A binder for this site on a bacterial Ig domain-containing protein from Microbacteriaceae faces a problem of mixed chemistry. Aromatic rings lie among acidic side chains and exposed backbone, so it must cover nonpolar surface without leaving buried polar groups short of hydrogen bonds.

Target sequence: MDAAEKAMRVFVQRDLPYDQWWKQLSPSLTPDGVYAFEYTDPRNVPASKVTGNGRVSAAPSATSITVLVPTDIGQYQVTLDRRVEDGTPPGPWLVDNMTPPGAD

Starting nanobody (VHH): QVQLQESGGGLVQAGGSLRLSCAVSGISIPADKMYWYRQAPGKQRELVAIISIGGTAYYADSAKGRFTISRDNTKNTVYLQMDNLKPEDTAVYYCNAFVNFVRYWGQGTQVTVSS

Co-folded model of the target and the binder:
């Protein structure tokens, strides 16, 4: 949950120059998340403010969860993945996607 | 409703070529980025290529020099030309489109390269 909220608070900082925005955002993302959001214009991000705490809405597997994060435009759907290999501790939760309200 | 439809997969001998297509319907604007991914049995899905709305392409190392991504913005369609195919290229190939901060996935098309 903290990973989803942290990523969203950076994501909605629409006034940051791209280089600063990307430097802060990209460490929170999976490789697929990086491919999706790299070279997008932060000024076009649909939300501008996180308005509350995230809430897990789905956990389809031990390595995948969905967190709803409230924003000024509604509940943002944040999907997160982590890597789990036998004999090692689970990896950190990283953001795979951030979907605006009503997109599905 | 946004829908992605892949086509062009199939069985081909090593050294051969295939051209994949993916048409995006249900959108009124061209996709910002279009992607090809693939997933081989027992492996994680991996990026193959990306193409921007302006036509700038990026390729994963495994695809460089053999695969060419292109797009037709008037048809909202992305293509993957795959040349000099190897058995290691056997996978389900998925297209993906990024439209106004939303990602959309196709259902995949099977590519099988025999030795």
């Amino acid at each position: 949950m903290d990973a989803a909220e942290k990523a969203m608070r950076v994501f909605v900082q629409r006034d940051l120059p791209y280089d600063q925005w990307w430097k802060q955002l990209s460490p929170s993302l999976t490789p697929d998340g990086v491919y999706a959001f790299e070279y997008t214009d932060p000024r076009n991000v649909p939300a501008s403010k996180v308005t509350g705490n995230g809430r897990v809405s789905a956990a389809p597997s031990a390595t995948s969860i969905t967190v709803l994060v409230p924003t000024d435009i509604g509940q943002y759907q944040v999907t997160l993945d982590r890597r789990v290999e036998d004999g090692t501790p689970p990896g950190p939760w990283l953001v795979d996607n951030m979907t605006p309200p009503g997109a599905d | 409703q946004v829908q992605l439809q892949e086509s062009g997969g199939g069985l081909v001998q090593a050294g051969g070529s295939l051209r994949l297509s993916c048409a995006v319907s249900g959108i009124s604007i061209p996709a910002d980025k279009m992607y090809w991914y693939r997933q081989a049995p027992g492996k994680q899905r991996e990026l193959v290529a990306i193409i921007s709305i302006g036509g700038t392409a990026y390729y994963a190392d495994s695809a460089k020099g053999r695969f060419t991504i292109s797009r037709d913005n008037t048809k909202n369609t992305v293509y993957l030309q795959m040349d000099n195919l190897k058995p290691e290229d056997t996978a389900v190939y998925y297209c993906n489109a990024f439209v106004n901060f939303v990602r959309y996935w196709g259902q995949g098309t099977q590519v099988t390269v025999s030795s």

All structures and effects on binding described here are computed, not measured. Numbering runs sequentially along each chain rather than by an antibody scheme.

At the start, binder K33 and Y35 in CDR1 hydrogen-bond to the target's backbone, while binder Y35, L47 and I50 gather around the target's own Y35. CDR3 supplies nonpolar contacts through F98, F101 and V102, and a salt bridge from R103 to target D96. Each mutant is made from, and compared with, the best design so far, called the current lead. All mutations are in the binder.

## Mutant 1: position 98

F to Y at position 98 probably gives a worse binder, by prediction. The original CDR3 ring rests on target A36, F37 and T40. An added hydroxyl may be hard to accommodate there, but the mutant cannot be placed reliably on the target, so its contacts are unknown.

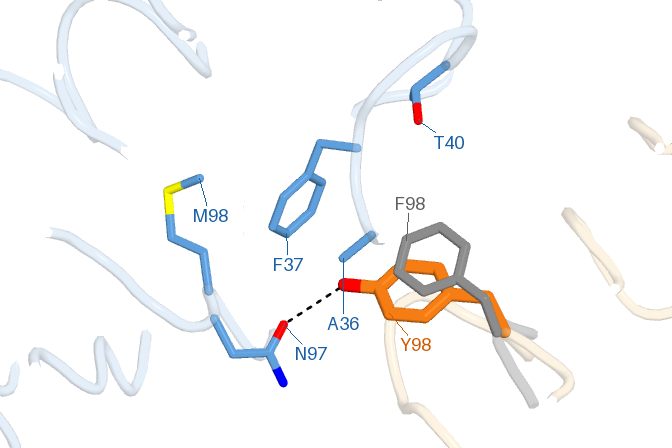
F to Y at position 98, with the old side chain gray, the new one orange, and target residues including A36, F37 and T40 blue. In every panel, a dashed line is a polar contact in that particular model; the text follows the consensus of the predictions, so the two can differ.

## Mutant 2: position 101

With V in place of F at position 101, predicted binding seems weaker than the current lead's. This CDR3 phenylalanine nestles among target F11, F37, T40, N44, V45 and P46. No dependable complex emerges with valine, which is probably too short to span that patch.

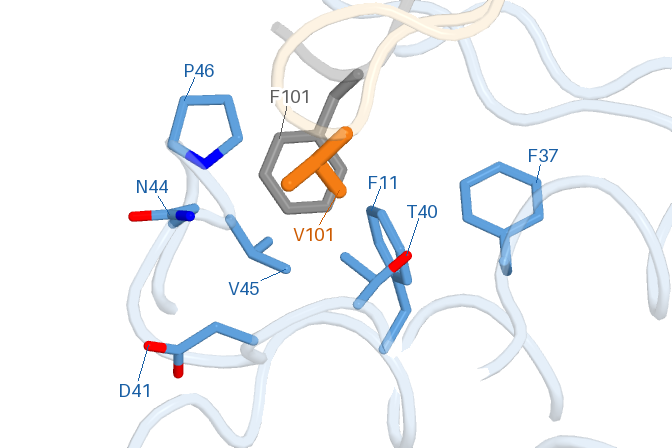
F to V at position 101, beside target F11, F37, V45 and P46.

## Mutant 3: positions 98 and 103

F to L at position 98 with R to T at position 103 appears detrimental to predicted binding. Binder R103 pairs with target D96 and hydrogen-bonds to the backbone of target D32 and D96. Threonine lacks its reach and charge, and leucine lacks the flat face of F98. The new arrangement is uncertain, and either loss could matter.

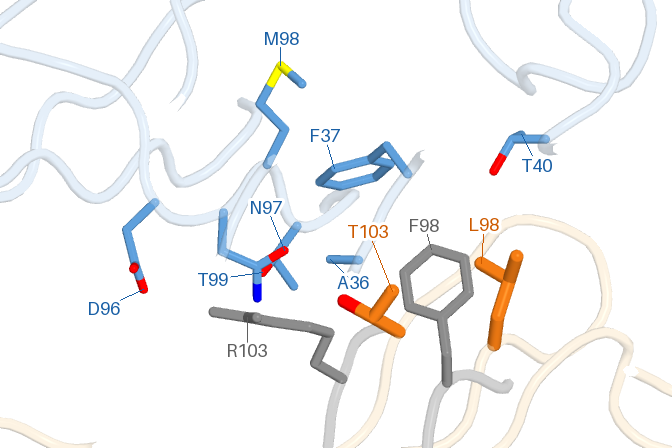
F to L at position 98 and R to T at position 103, near target A36, F37 and D96.

## Mutant 4: positions 101 and 103

F to L at position 101 with R to S at position 103 is expected to make a worse binder. The ring against target F11 and the charge facing target D96 disappear together, and no clear binding geometry results. The starting design remains the current lead.

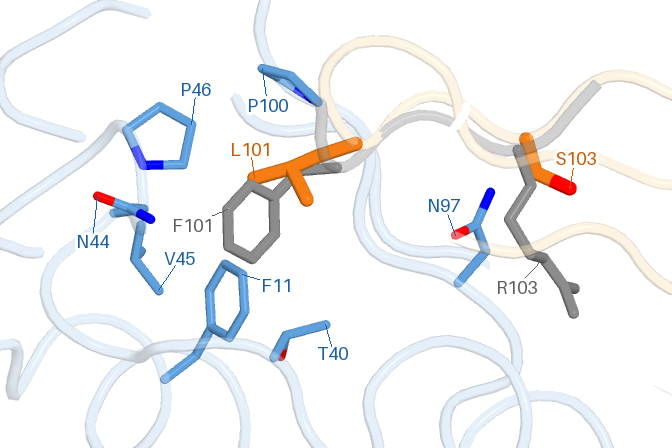
F to L at position 101 and R to S at position 103, laid onto the earlier design's pose near target F11, P46 and N97.

## Mutant 5: positions 50 and 57

With I to R at position 50 and A to I at position 57, modelled binding seems stronger than the current lead's. In CDR2, I50 simply leans on target Y35, whereas R50 hydrogen-bonds to that residue's backbone and forms a salt bridge with target E38. Position 57 makes no steady contact before or after, so arginine is the likelier cause, though it is not tested alone.

Elsewhere, binder Y58 meets target Y35, binder K33 trades its bond to target Y35 for one to T40, and binder F98 leaves target T40. Both mutations are carried forward.

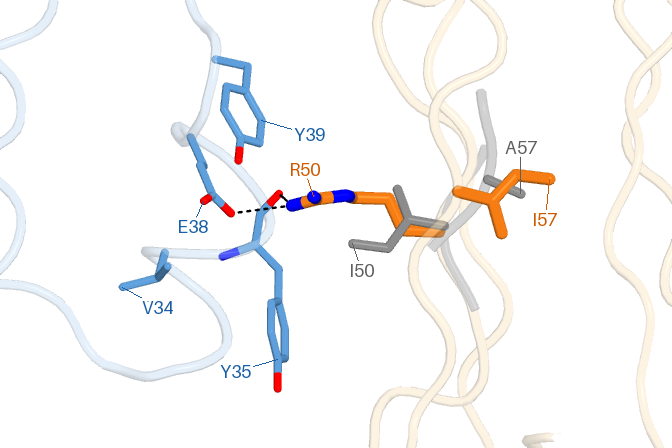
I to R at position 50 and A to I at position 57, with target Y35, E38 and Y39.

## Mutant 6: position 101

F to G at position 101 appears highly detrimental to predicted binding. In the current lead, the ring contacts target F11, T40, N44, V45, P46 and P100. Glycine presumably leaves this patch bare and loosens the loop, although no trustworthy structure is available to show it.

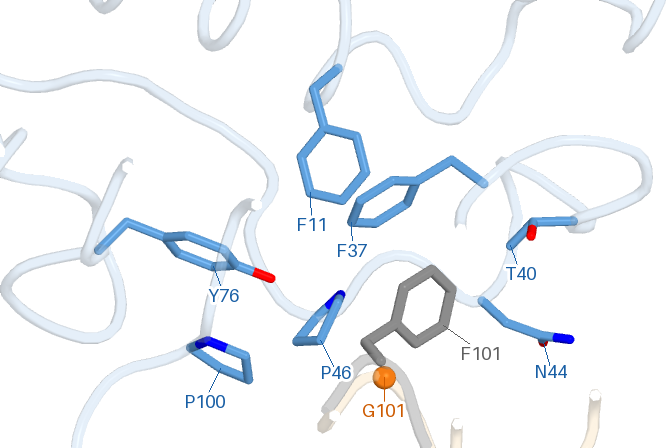
F to G at position 101, laid onto the earlier design's pose among target F11, N44, P46 and P100.

## Mutant 7: positions 35 and 58

Y to R at position 35 with Y to F at position 58 is predicted to give a much worse binder. Both binder tyrosines lie against target Y35, and the one at 35 also bonds to its backbone. Arginine may fit this aromatic cluster poorly, but the mutant's placement is unresolved and the two effects cannot be separated.

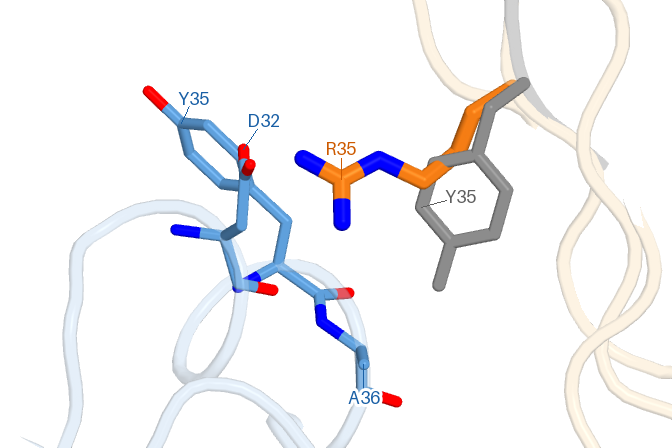
Y to R at position 35, laid onto the earlier design's pose beside target D32, Y35 and A36.

## Mutant 8: positions 98 and 101

With F to I at position 98 and F to L at position 101, computed binding seems far weaker than the current lead's. Binder F98 covers target A36 and F37, and F101 covers the patch around target F11. The replacements are also hydrophobic yet yield no convincing complex, suggesting that size and shape matter.

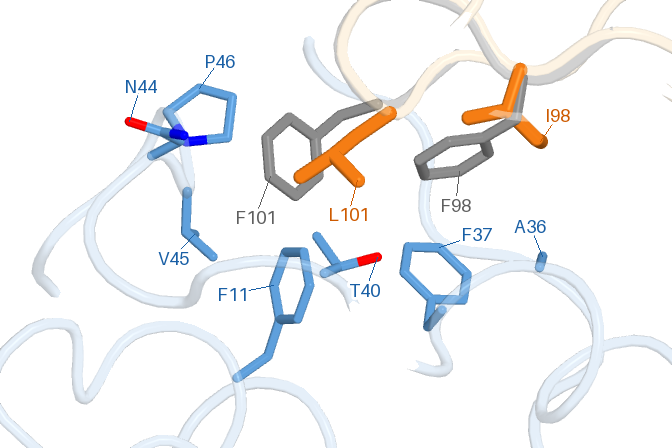
F to I at position 98 and F to L at position 101, laid onto the earlier design's pose near target F11, A36 and F37.

## Mutant 9: positions 98 and 101

F to L at position 98 with F to Y at position 101 appears very damaging to modelled binding. One mutation removes the ring beside target F37, and the other adds a hydroxyl to the ring beside target F11. Their new contacts cannot be established.

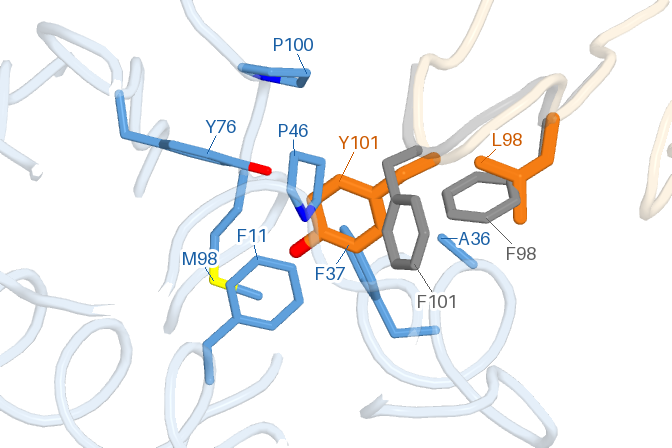
F to L at position 98 and F to Y at position 101, laid onto the earlier design's pose near target F11, F37 and Y76.

## Mutant 10: position 101

F to Y at position 101 alone is expected to make a much worse binder. One extra hydroxyl is enough to leave the complex poorly defined. The hollow around target F11, V45 and P46 probably offers it too little room or no hydrogen-bond partner.

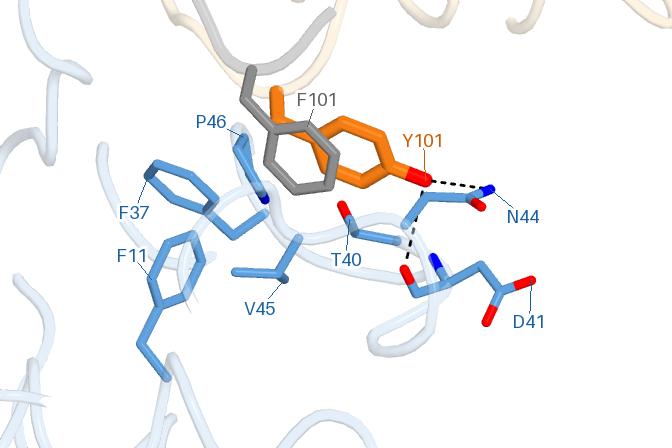
F to Y at position 101, among target F11, F37, V45 and P46.

## Mutant 11: positions 58 and 103

With Y to V at position 58 and R to Y at position 103, predicted binding seems far weaker than the current lead's. In that lead, Y58 touches target Y35, and R103 lies along target A36 and N97. Valine may fall short, or the rigid new ring may crowd its neighbors. The model is too uncertain to decide.

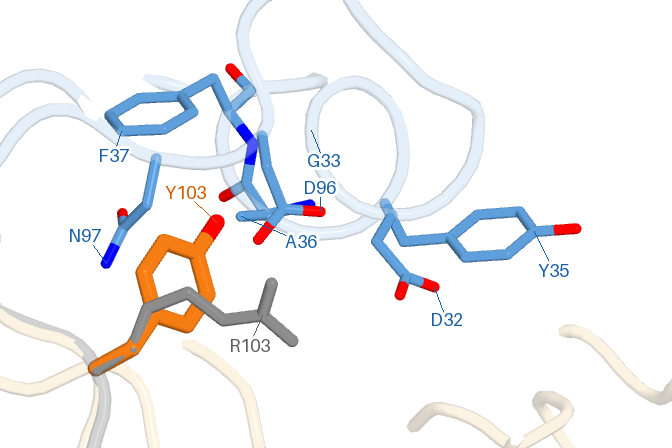
R to Y at position 103, laid onto the earlier design's pose near target A36, D96 and N97.

## Mutant 12: positions 58 and 101

Y to R at position 58 with F to L at position 101 appears strongly detrimental to computed binding. The binder gives up the rings facing target Y35 and F11 and finds no reliable orientation. Every mutant carrying L101 fares poorly, though each also has a second mutation.

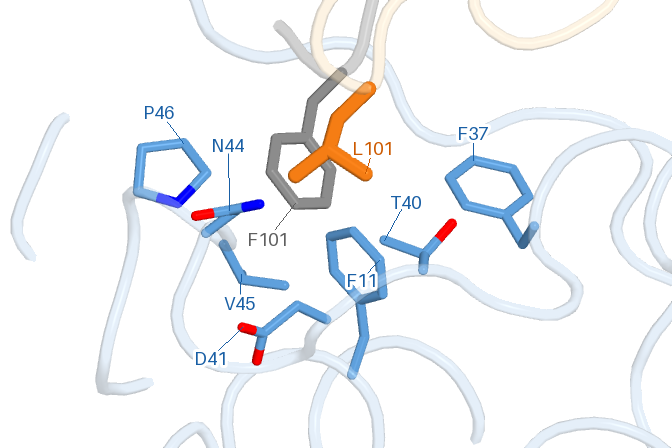
F to L at position 101, with target F11, F37, V45 and P46.

## Mutant 13: positions 35 and 58

Y to W at position 35 with Y to N at position 58 is predicted to give a worse binder. Binder W35 rests on target A36, giving up the packing and backbone bond with target Y35, while N58 makes no lasting contact. Gains elsewhere, including binder Q44 against target R83, apparently cannot repay the loss of both tyrosines.

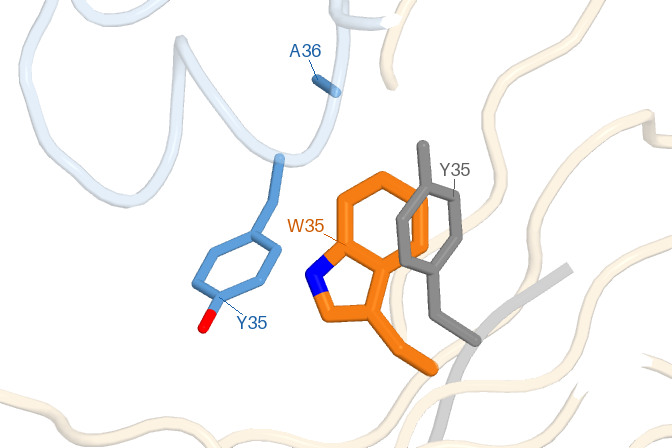
Y to W at position 35, beside target Y35 and A36.

## Mutant 14: positions 32 and 101

With D to E at position 32 and F to V at position 101, modelled binding seems far weaker than the current lead's. Binder D32 in CDR1 only grazes target Y39 and T40, whereas F101 is extensively engaged. The new contacts are indeterminate, but valine is the likelier cause, given mutant 2.

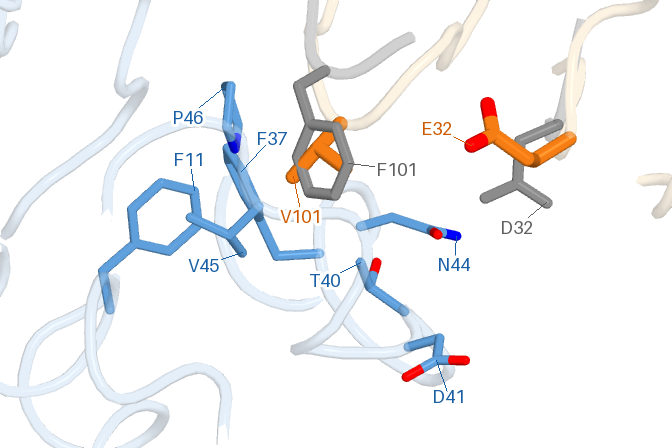
D to E at position 32 and F to V at position 101, with target F11, T40 and D41.

## Mutant 15: position 52

S to V at position 52 appears highly beneficial to predicted binding. This CDR2 serine has no steady target partner, but valine presses against target Y39, and binder R50 and T56 now join it there. The small branched side chain probably completes a nonpolar seat for the ring. This mutant becomes the current lead.

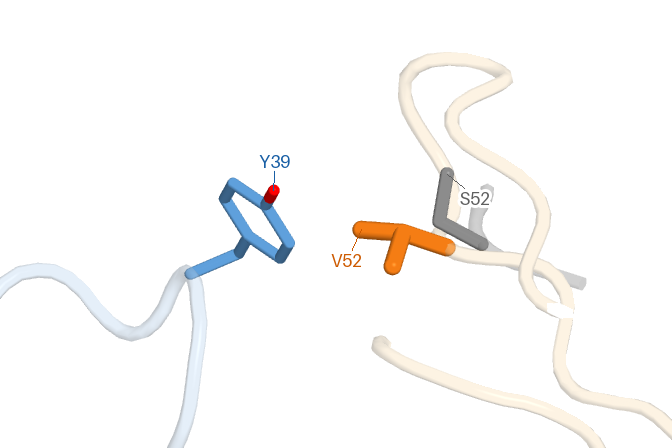
S to V at position 52, beside target Y39.

## Mutant 16: positions 100 and 103

N to L at position 100 with R to Q at position 103 is expected to make a worse binder. Either residue at 100 merely brushes target P100. Binder Q103 hydrogen-bonds to target N97 but loses arginine's packing against target A36 and N97, and framework Y37 loses its bond to target D32. These losses may outweigh the new bond.

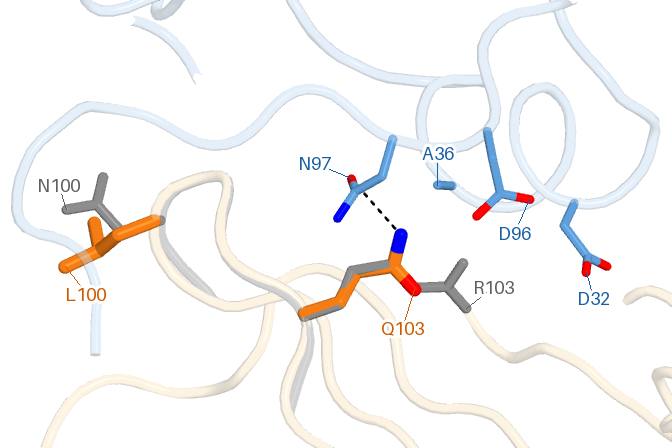
N to L at position 100 and R to Q at position 103, near target D32, A36 and N97.

## Mutant 17: positions 33 and 103

With K to Q at position 33 and R to Q at position 103, computed binding seems far weaker than the current lead's. Binder K33 bonds to target T40 and the backbone of target A36 and E38, while glutamine keeps only the A36 bond. Mutant 16 shares Q103 and suffers less, which points to the lysine, whose charged amino group is well suited to a cluster of oxygen atoms.

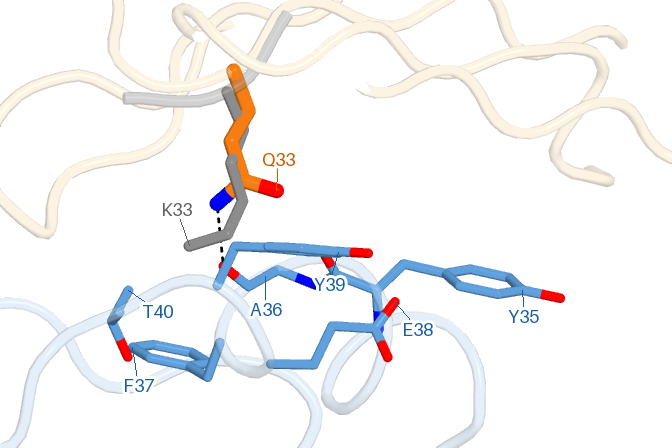
K to Q at position 33, with target A36, E38 and T40.

## Mutant 18: positions 50 and 98

R to Y at position 50 with F to M at position 98 appears beneficial to modelled binding. Binder Y50 replaces the salt bridge to target E38 with a hydrogen bond and lies against target Y35, E38 and Y39. Binder M98 keeps contact with target F37 but leaves A36, while binder Y35 shifts its backbone bond to target A36.

Broader packing at 50 may more than replace the charge, and flexible methionine may adapt to its space, but neither mutation is tested alone. Both enter the current lead.

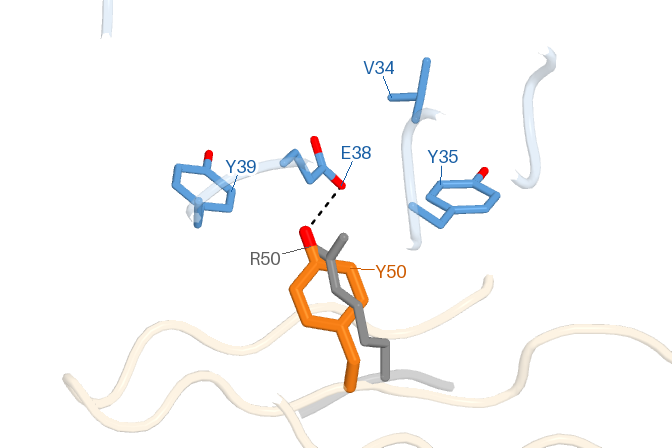
R to Y at position 50, among target Y35, E38 and Y39.

## Mutant 19: position 32

D to N at position 32 is predicted to give a worse binder. Aspartate skims target T40 and D41, and asparagine skims target Y39 and T40, so direct contacts explain little. The cost may be indirect: among other shifts, binder Y58 loses its hydrogen bond to target Y35, and binder M98 moves from target F37 to A36. The mutation is not kept.

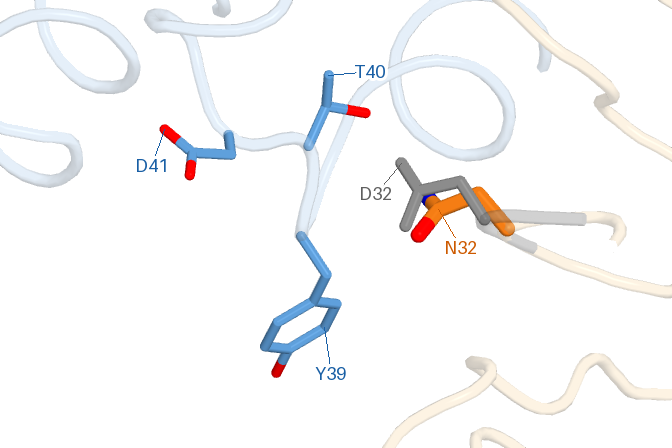
D to N at position 32, near target Y39, T40 and D41.

## What the target asks of a binder

The best design is mutant 18, predicted to bind far better than the start and modelled with a confident interface. It carries Y50, V52, I57 and M98.

Final sequence: QVQLQESGGGLVQAGGSLRLSCAVSGISIPADKMYWYRQAPGKQRELVAYIVIGGTIYYADSAKGRFTISRDNTKNTVYLQMDNLKPEDTAVYYCNAMVNFVRYWGQGTQVTVSS

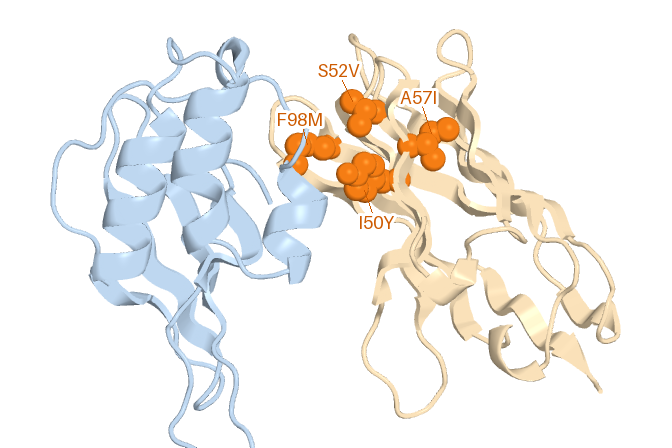
The final complex, with the target pale blue, the binder pale orange, and side chains that differ from the start as orange spheres.

The predictions favor phenylalanine at binder position 101, seated among target F11, F37, V45 and P46. They also favor lysine at 33 to bond with the backbone of target Y35, A36 and E38, and tyrosines at 35, 50 and 58 to surround that same stretch. A small hydrophobic residue at 52 gives the clearest single gain, probably by organizing CDR2 around target Y39, although in the final model it is binder Y50 and T56 that hold that ring steadily.

Position 98 accepts phenylalanine or, alongside Y50, methionine against target F37. Aspartate at 32 is worth keeping despite its slight contact. So is arginine at 103, though it is only ever replaced together with another residue.

The predictions disfavor shrinking binder F101, adding a hydroxyl to the ring at 98 or 101, and giving up K33 or the tyrosines at 35 and 58. They favor keeping these anchors while extending CDR2 packing over target E38 and Y39.